# Mutating a minibinder against a bacterial LUD domain protein

The target was a bacterial LUD domain-containing protein, or possibly one domain of it. Its binding site was made up largely of loops, with contributions from helices and strands.

Target sequence: MDKITEIKEWHKETLAHKVIDSLEKNNIPAFYVKTKEEAREKILSLIPMGSKVGFGGSVSLNQIGVKDALRTGNYHLIDRDKPGLTEEEINELRKESLLADVFLMSTNALTIDGKLVNIDGVGNRVAALVFGPSKVIIVAGINKIVPDLEAAMWRIKNYAAPMNARRLERLLPCAQTGKCVDCRAPTRFCNAVVTIEHQYQNDNRIIVIIVGEELGL

Starting binder, 93 residues: GEEEIELVKELHKIAIAKLMDPDKDIDDELEEVGEKIEAFGSPELIELLEEMIEAAEEEEDQKDKIEATGNKLILLYSELAFGDGWPYRAEWD

Modelled complex:
């Protein structure tokens, strides 16, 4: 490993532990893992066998391969990605996921003082985060860490959202400009903003795994 | 078809360019895309082209009118690309 790579790894791990300290002070259990493979194993270790498991849409979840592991294991996966589903069926599975034992998602931003910031279009991800599933496991690549709430909103609207619009092949102003223009497009997906600041002591409902790799958008 | 989808995207791109730079002269671009729309576009797309030309000539409310036409183009695109019902609900996936 060359010296520049070692310095970058040192900085990632140092920053991640600062964020973990903040999350713990906000009563949100948090962990650091170096790789997406370790993230997959950590997530699976937190899910009891036989659990009903839901998930929100996430490039991060796809990249770590946890959904495939859940499909082949002793779990009841609410699999909204299964081939052949109609729009109505997908929407019913989104609703069912709100009552899952465990819900998996990523976060759009994670602040240094330990706040989770998400913007959602349909609302299924942020609904599950706020209330419903008995446990919510958030996996976040190192690229999701931002200094504060202002930076979180900037990252989401001017970095993640334009790329997400292009990934989804949506015709939206931000997919043309590369930045947020505060659009009123009929198909916008920046419809609900949720910030999680704290959790009740000993709830242990929301758990964060920070990964020393870049994940998602 | 695919030709219609591409023409909708082209016209929307012009609308966005004008919204971002109100002093931009878009007449040549509108004429070029307009010829394609007249040749290959649906009646609905031809109507939106006419609406865009009218909006681009406005002295007042130009931004609002161009944005309104742009939003109609987004809806037409969504119907062509995804079918009924889907275009209004986007998730972060």
């Amino acid at each position: 490993m060359d010296k520049i790579t070692e310095i970058k790894e040192w900085h990632k791990e140092t920053l991640a532990h600062k964020v973990i300290d903040s999350l713990e002070k906000n009563n949100i259990p948090a962990f650091y893992v170096k790789t997406k493979e370790e993230a997959r194993e950590k997530i699976l270790s937190l899910i009891p066998m036989g659990s009903k498991v839901g998930f929100g849409g996430s490039v991060s979840l796809n990249q770590i391969g946890v959904k495939d592991a859940l499909r082949t294991g002793n779990y009841h996966l609410i699999d909204r990605d299964k081939p052949g589903l109609t729009e109505e069926e997908i929407n019913e599975l989104r609703k069912e996921s709100l009552l899952a034992d465990v819900f998996l998602m990523s976060t759009n931003a994670l602040t240094i003082d330990g706040k989770l910031v998400n913007i959602d279009g349909v609302g299924n991800r942020v609904a599950a985060l706020v209330f419903g599933p008995s446990k919510v496991i958030i996996v976040a690549g190192i690229n999701k860490i931002v200094p504060d709430l202002e930076a979180a909103m900037w990252r989401i609207k001017n970095y993640a959202a334009p790329m997400n619009a292009r990934r989804l092949e949506r015709l939206l102003p931000c997919a043309q400009t590369g930045k947020c223009v505060d659009c009123r497009a009929p198909t916008r997906f920046c419809n609900a903003v949720v910030t999680i600041e704290h959790q009740y002591q000993n709830d242990n409902r929301i758990i964060v795994i920070i990964v020393g790799e870049e994940l998602g958008l | 078809g695919e030709e219609e989808i591409e023409l909708v995207k082209e016209l929307h791109k012009i609308a966005i360019a004008k919204l971002m730079d109100p002093d931009k002269d878009i007449d040549d671009e509108l004429e070029e895309v307009g010829e394609k729309i007249e040749a290959f576009g649906s009646p609905e797309l031809i109507e939106l082209l006419e609406e865009m030309i009218e909006a681009a000539e406005e002295e007042e409310d130009q931004k609002d009118k161009i944005e309104a036409t742009g939003n109609k183009l987004i809806l037409l695109y969504s119907e062509l690309a995804f079918g009924d019902g889907w275009p209004y609900r986007a998730e972060w996936d």

At the start, binder helices 1 and 4 lay against the target surface around L171, P173 and P186, while the binder's C-terminal loop reached target R80, R94, I119 and F189. All structures and binding effects here, however plausible, were computed rather than measured.

## Step 1: H12Y and S78H

Predicted binding after H12Y and S78H was about the same. In binder helix 1, H12 had rested on target L171, and tyrosine extended to L172 and Q176. In binder helix 4, S78 had grazed target T187, whereas histidine lay against both T187 and R170. The added contacts brought no clear benefit, and the starting design was retained.

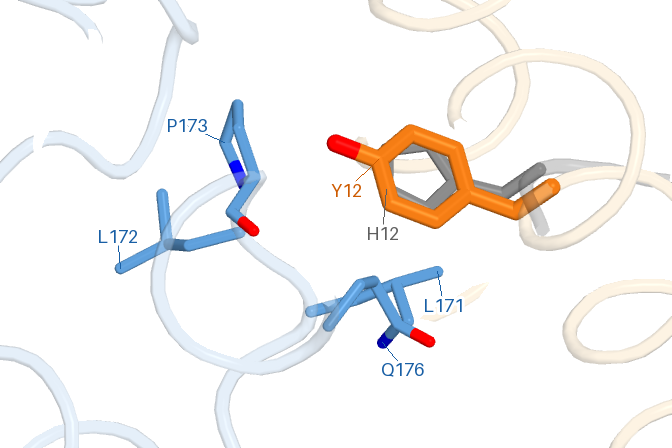
H12Y, with the old side chain in gray, the new one in orange, and target L171, L172, P173 and Q176 in blue. The close-ups each come from a single predicted structure, whose polar contacts are dashed; only those that persist from model to model count as bonds in the text.

## Step 2: K9R, I74F, A90S and E91R

The binder bearing K9R, I74F, A90S and E91R was predicted to engage the target far less tightly than the starting design. It could not be placed reliably, so its contacts were unknown. Previously, binder K9 had brushed target L171, I74 had sat against target L171 and A185 through T187, and A90 had touched target F189. Binder E91 had formed salt bridges with target R80 and R94, making its charge reversal a plausible cause, though not one tested alone. All four mutations were discarded.

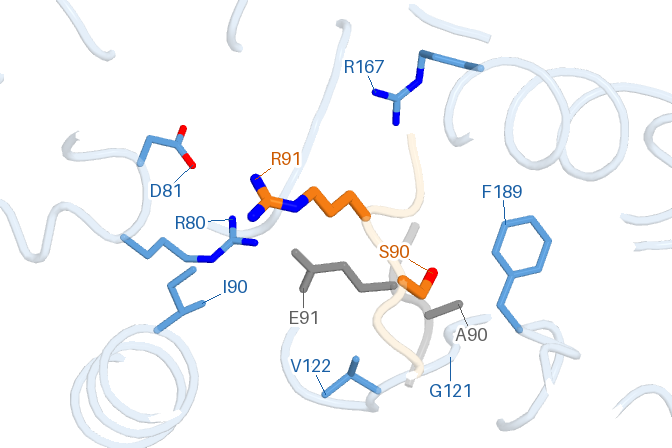
E91R and A90S, with target residues including R80, G121, V122 and F189.

## Step 3: H12F

In the computational screen, H12F was predicted to strengthen binding. Histidine had contacted target L171, while phenylalanine also covered L172, P173 and Q176. A nonpolar ring probably suited this leucine and proline patch. The similar tyrosine had brought no gain in step 1, perhaps because of its hydroxyl or the accompanying S78H. The H12F binder became the best design so far.

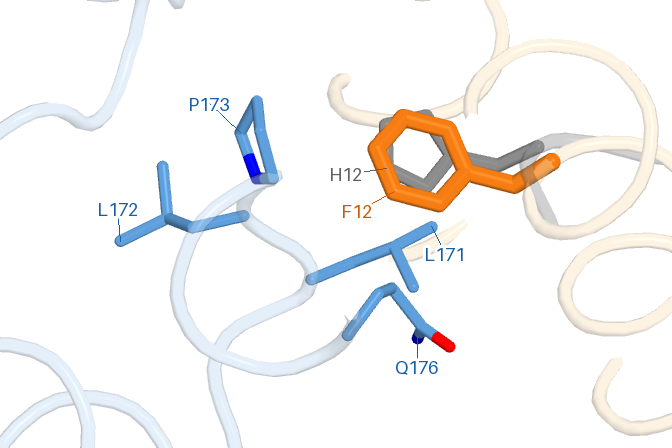
H12F beside target L171, L172, P173 and Q176.

## Step 4: Q62N

Computed affinity following Q62N turned out essentially unchanged. Neither amide side chain at this position in binder helix 4 made lasting contact with the target, which likely explained the result, although some contacts shifted at the binder's C-terminus. The mutation was not kept.

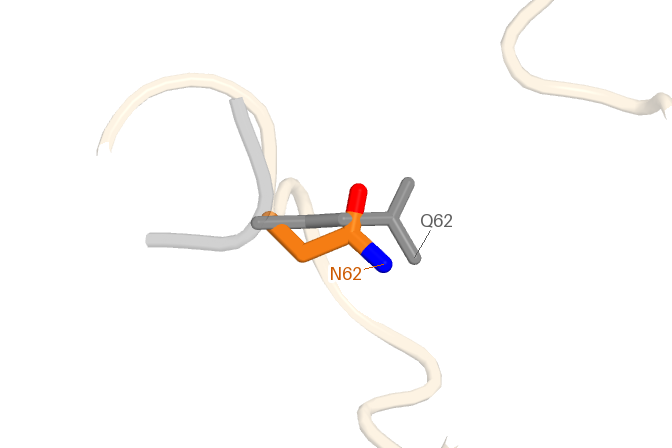
Q62N, with no target residue close enough to be drawn.

## Step 5: I74M and P87I

Modeling suggested that, upon I74M and P87I, the binder gained affinity. In binder helix 4, I74 had touched target L171, P186 and T187. Methionine kept L171 and exchanged the others for L172, P173 and A185, so its flexible, nonpolar chain may have fitted the patch shared with binder F12. In the binder loop, P87 had leaned on target E87, whereas isoleucine only skimmed target V122. Neighboring binder Y88 settled against target E87, E88 and N91. Neither mutation could be credited alone, and both were carried forward.

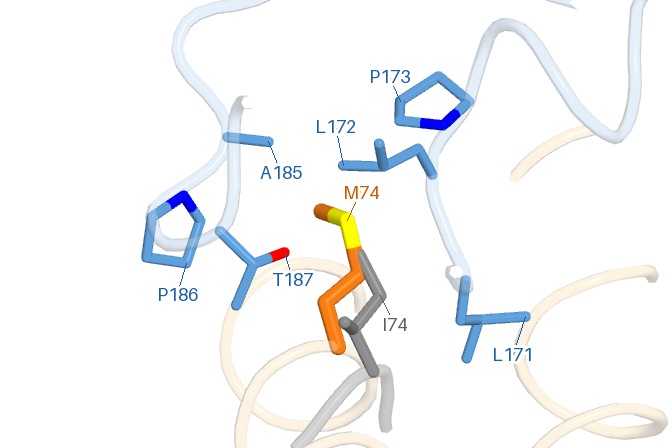
I74M among target L171, L172, P173, A185, P186 and T187.

## Step 6: S78T and E91W

Binding after S78T and E91W was predicted to be weaker. Threonine at binder position 78 made fuller contact with target T187 than serine had. Tryptophan at binder position 91 lay against target G57, S58, V59 and R167, but lacked glutamate's salt bridges to R80 and R94 and its hydrogen bonds to G57 and N124. Losing the acid beside these arginines was the likelier cause, and the pair was dropped.

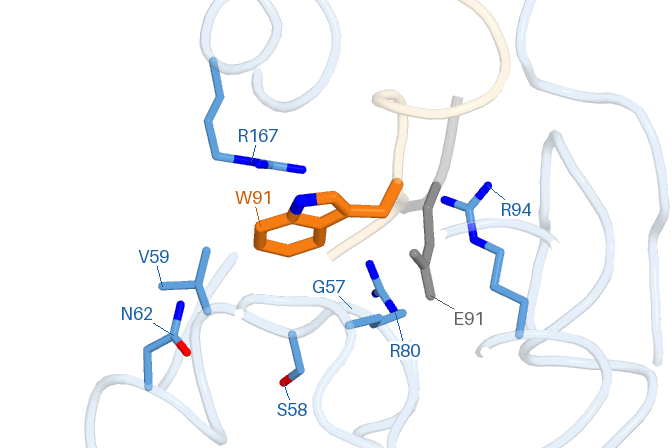
E91W with target residues including G57, S58, V59, R80, R94 and R167.

## Step 7: I26V and Y88T

With I26V and Y88T, the binder was expected to hold the target less tightly than the best design so far. Binder loop position 26 had no persistent target contact with either side chain. Binder Y88 had spread over target E87, E88 and N91. Threonine replaced that packing with a hydrogen bond to target E87 and kept the backbone bond to R94. The small polar group probably could not make up for the ring, though the mutations were not separated. Neither was kept.

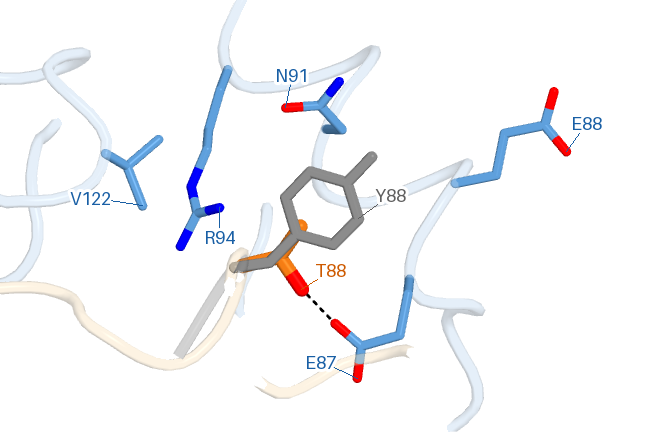
Y88T near target E87, E88, N91, R94 and V122.

## Step 8: V8I

V8I was predicted to leave binding about where it was. Valine and isoleucine in binder helix 1 both made only glancing contact with target L171, so the extra carbon apparently added little. V8 stayed.

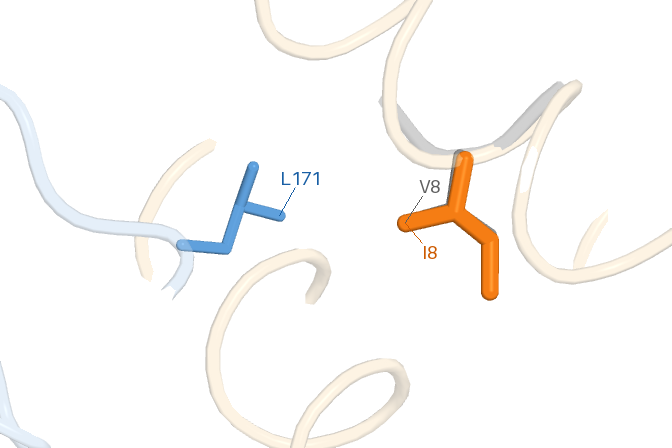
V8I near target L171.

## Step 9: Y77L, R89M, A90I and W92M

Modeled affinity following Y77L, R89M, A90I and W92M turned out far lower. No dependable bound structure emerged. Binder Y77 had hydrogen-bonded to the backbone of target E169, and binder R89 had formed a salt bridge with target E87, bonds their nonpolar replacements could not make. Binder A90 had paired backbone to backbone with target G121 and V122, while W92 had filled a pocket including target I119, I156, A160, A161 and F189. Disturbing any of these could have mattered, and the set was discarded.

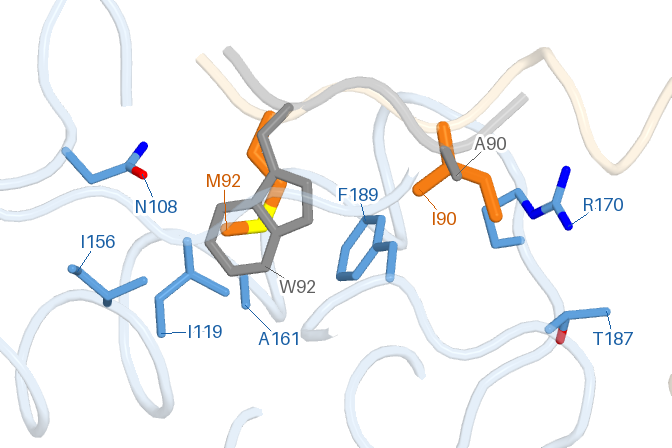
W92M and A90I, with target residues including I119, I156, A161 and F189.

## Step 10: M74Q and E91D

Upon M74Q and E91D, the binder roughly retained its predicted affinity. Glutamine traded methionine's nonpolar contacts for a hydrogen bond to the backbone of target L171. Aspartate touched less of the target than glutamate had, but preserved the salt bridges to R80 and R94. This suggested that charge mattered more than length at binder position 91, although the mutations might have offset each other. Neither was adopted.

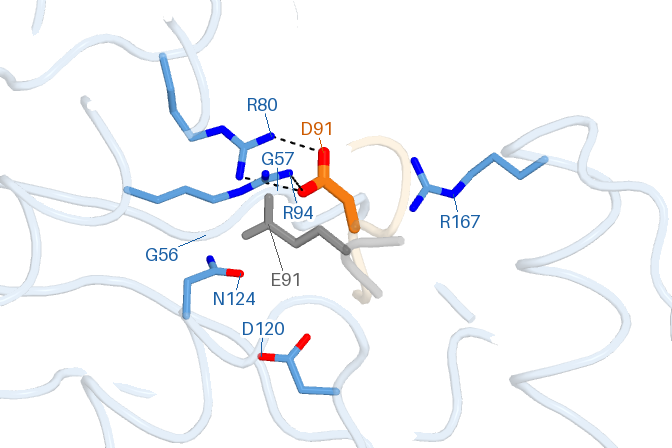
E91D with target residues including G57, R80, R94 and R167.

## Step 11: I16E, S78L, G85R and A90Y

Computed binding after I16E, S78L, G85R and A90Y was far weaker. The binder's position became uncertain, leaving only the old contacts as clues. I16E put a charge where isoleucine had met target P173 and Q176, and A90Y added bulk where the binder backbone had run along target G121 and V122. Binder S78 and G85 had only brushed target T187 and E87, respectively. No single cause could be identified, and all four were rejected.

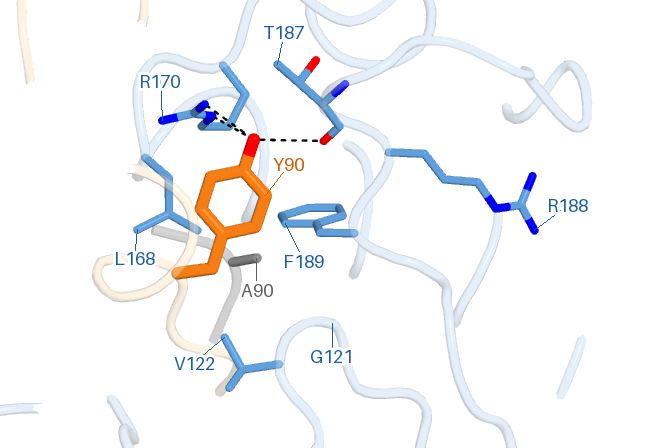
A90Y with target residues including G121, V122, R170 and F189.

## Step 12: L75F

The binder bearing L75F was predicted to engage the target less tightly than the best design so far. In binder helix 4, leucine had nestled against target P186 and T187, whereas phenylalanine merely grazed T187. Binder A90 also lost its backbone bonds to target G121 and V122. The ring seemed a poor fit, and L75 stayed.

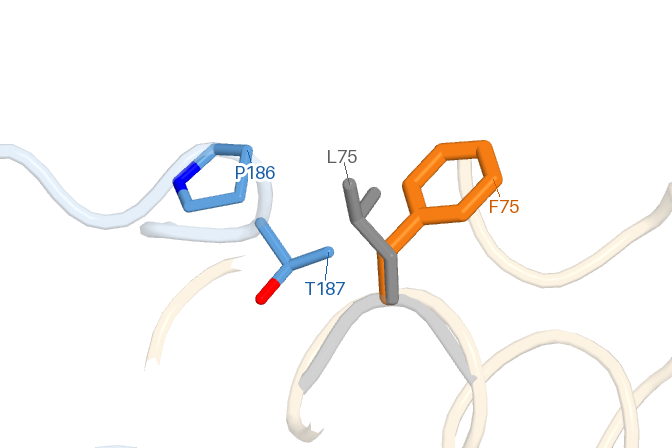
L75F beside target P186 and T187.

## Step 13: L75T

In the screen, L75T was predicted to weaken binding. The shorter, more polar threonine scarcely reached target P186 and T187, and binder A90 again lost its backbone bonds. Together with step 12, this suggested that leucine's size and shape suited the spot, and L75 was again retained.

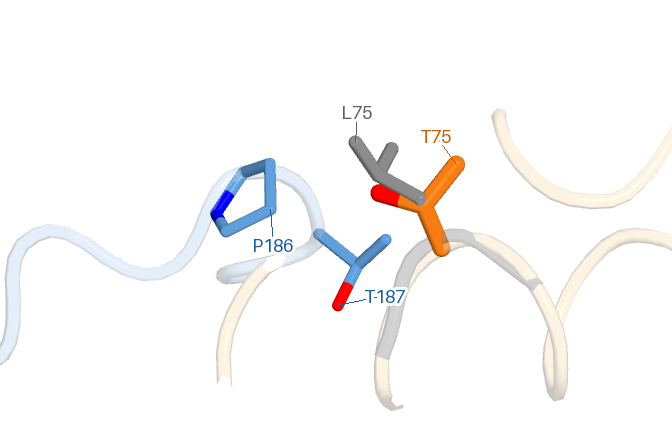
L75T beside target P186 and T187.

## Step 14: F12L and W92R

Predicted affinity following F12L and W92R turned out far lower. Leucine kept only target L171 from the patch that phenylalanine had covered. Arginine hydrogen-bonded to the backbones of target I119 and I156, but lost tryptophan's packing against I156, A160, N164 and C190. A charge in this largely nonpolar pocket was probably costly, though its effect could not be separated from that of F12L. Both were dropped.

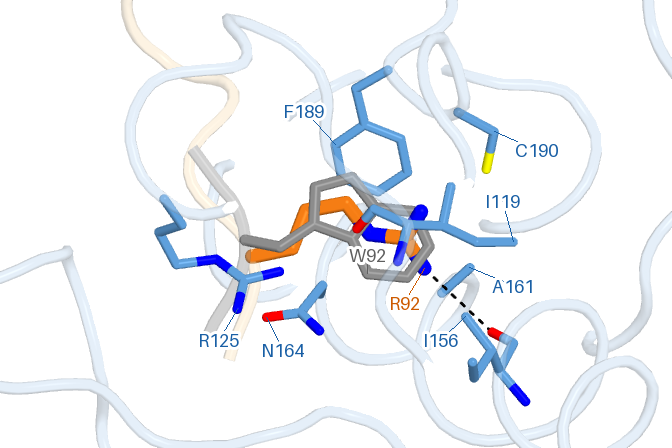
W92R among target residues including I119, I156, A161 and F189.

## Step 15: K36R, P43E, I46E and G85D

Modeling suggested that, upon K36R, P43E, I46E and G85D, the binder gained affinity. Binder position 36 in helix 2 and positions 43 and 46 in helix 3 had no stable target contact before or after. In the binder loop, D85 rested against target E87, which glycine had hardly touched. Since both side chains were acidic, the contacts did not readily explain the gain. All four mutations were kept.

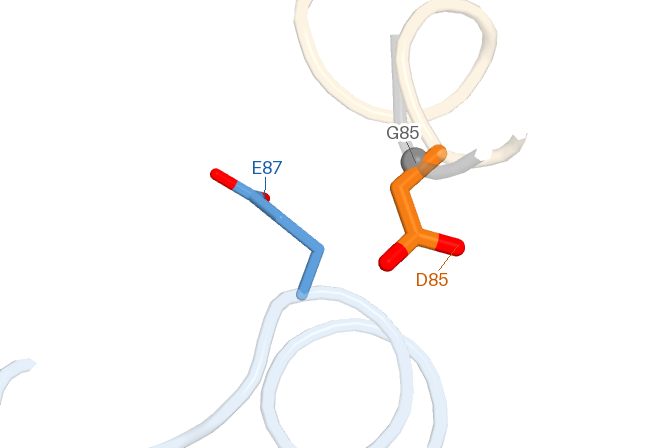
G85D beside target E87.

## The final design

The best design overall carried H12F, K36R, P43E, I46E, I74M, G85D and P87I. It was predicted to bind far better than the starting design, with a confidently modeled interface.

Final sequence: GEEEIELVKELFKIAIAKLMDPDKDIDDELEEVGERIEAFGSEELEELLEEMIEAAEEEEDQKDKIEATGNKLMLLYSELAFGDDWIYRAEWD

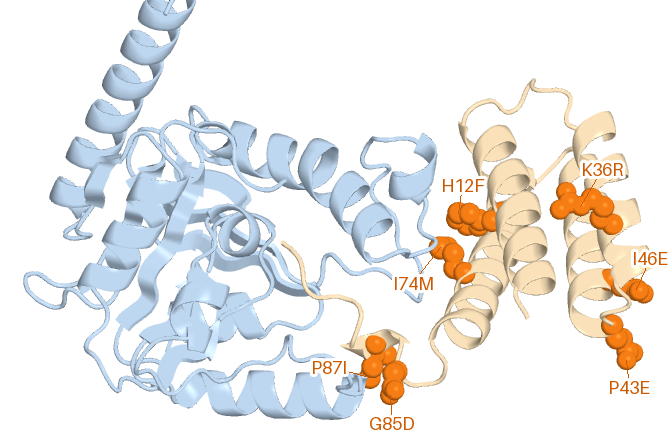
The final complex, with the target in pale blue, the binder in pale orange and the side chains that differ from the start as orange spheres.

## What this target wants from a binder

On the binder's helices, the predictions favored nonpolar side chains of suitable shape. The clearest cases were phenylalanine at position 12, over target L171 through P173, and leucine at 75, against target P186 and T187. Binder I16, M74 and Y77 also contributed to this face, although glutamine at 74 was tolerated alongside E91D.

In the binder's C-terminal loop, the predictions favored an aromatic ring at 88, a small residue at 90, an acid at 91 facing target R80 and R94, and tryptophan at 92 in the pocket around target I119 and F189. These loop preferences were inferred from combined mutations and were therefore less certain.

The predictions argued against phenylalanine or threonine at binder position 75 and, more tentatively, against charge at 16 or 92, bulk at 90, and loss of the acid at 91.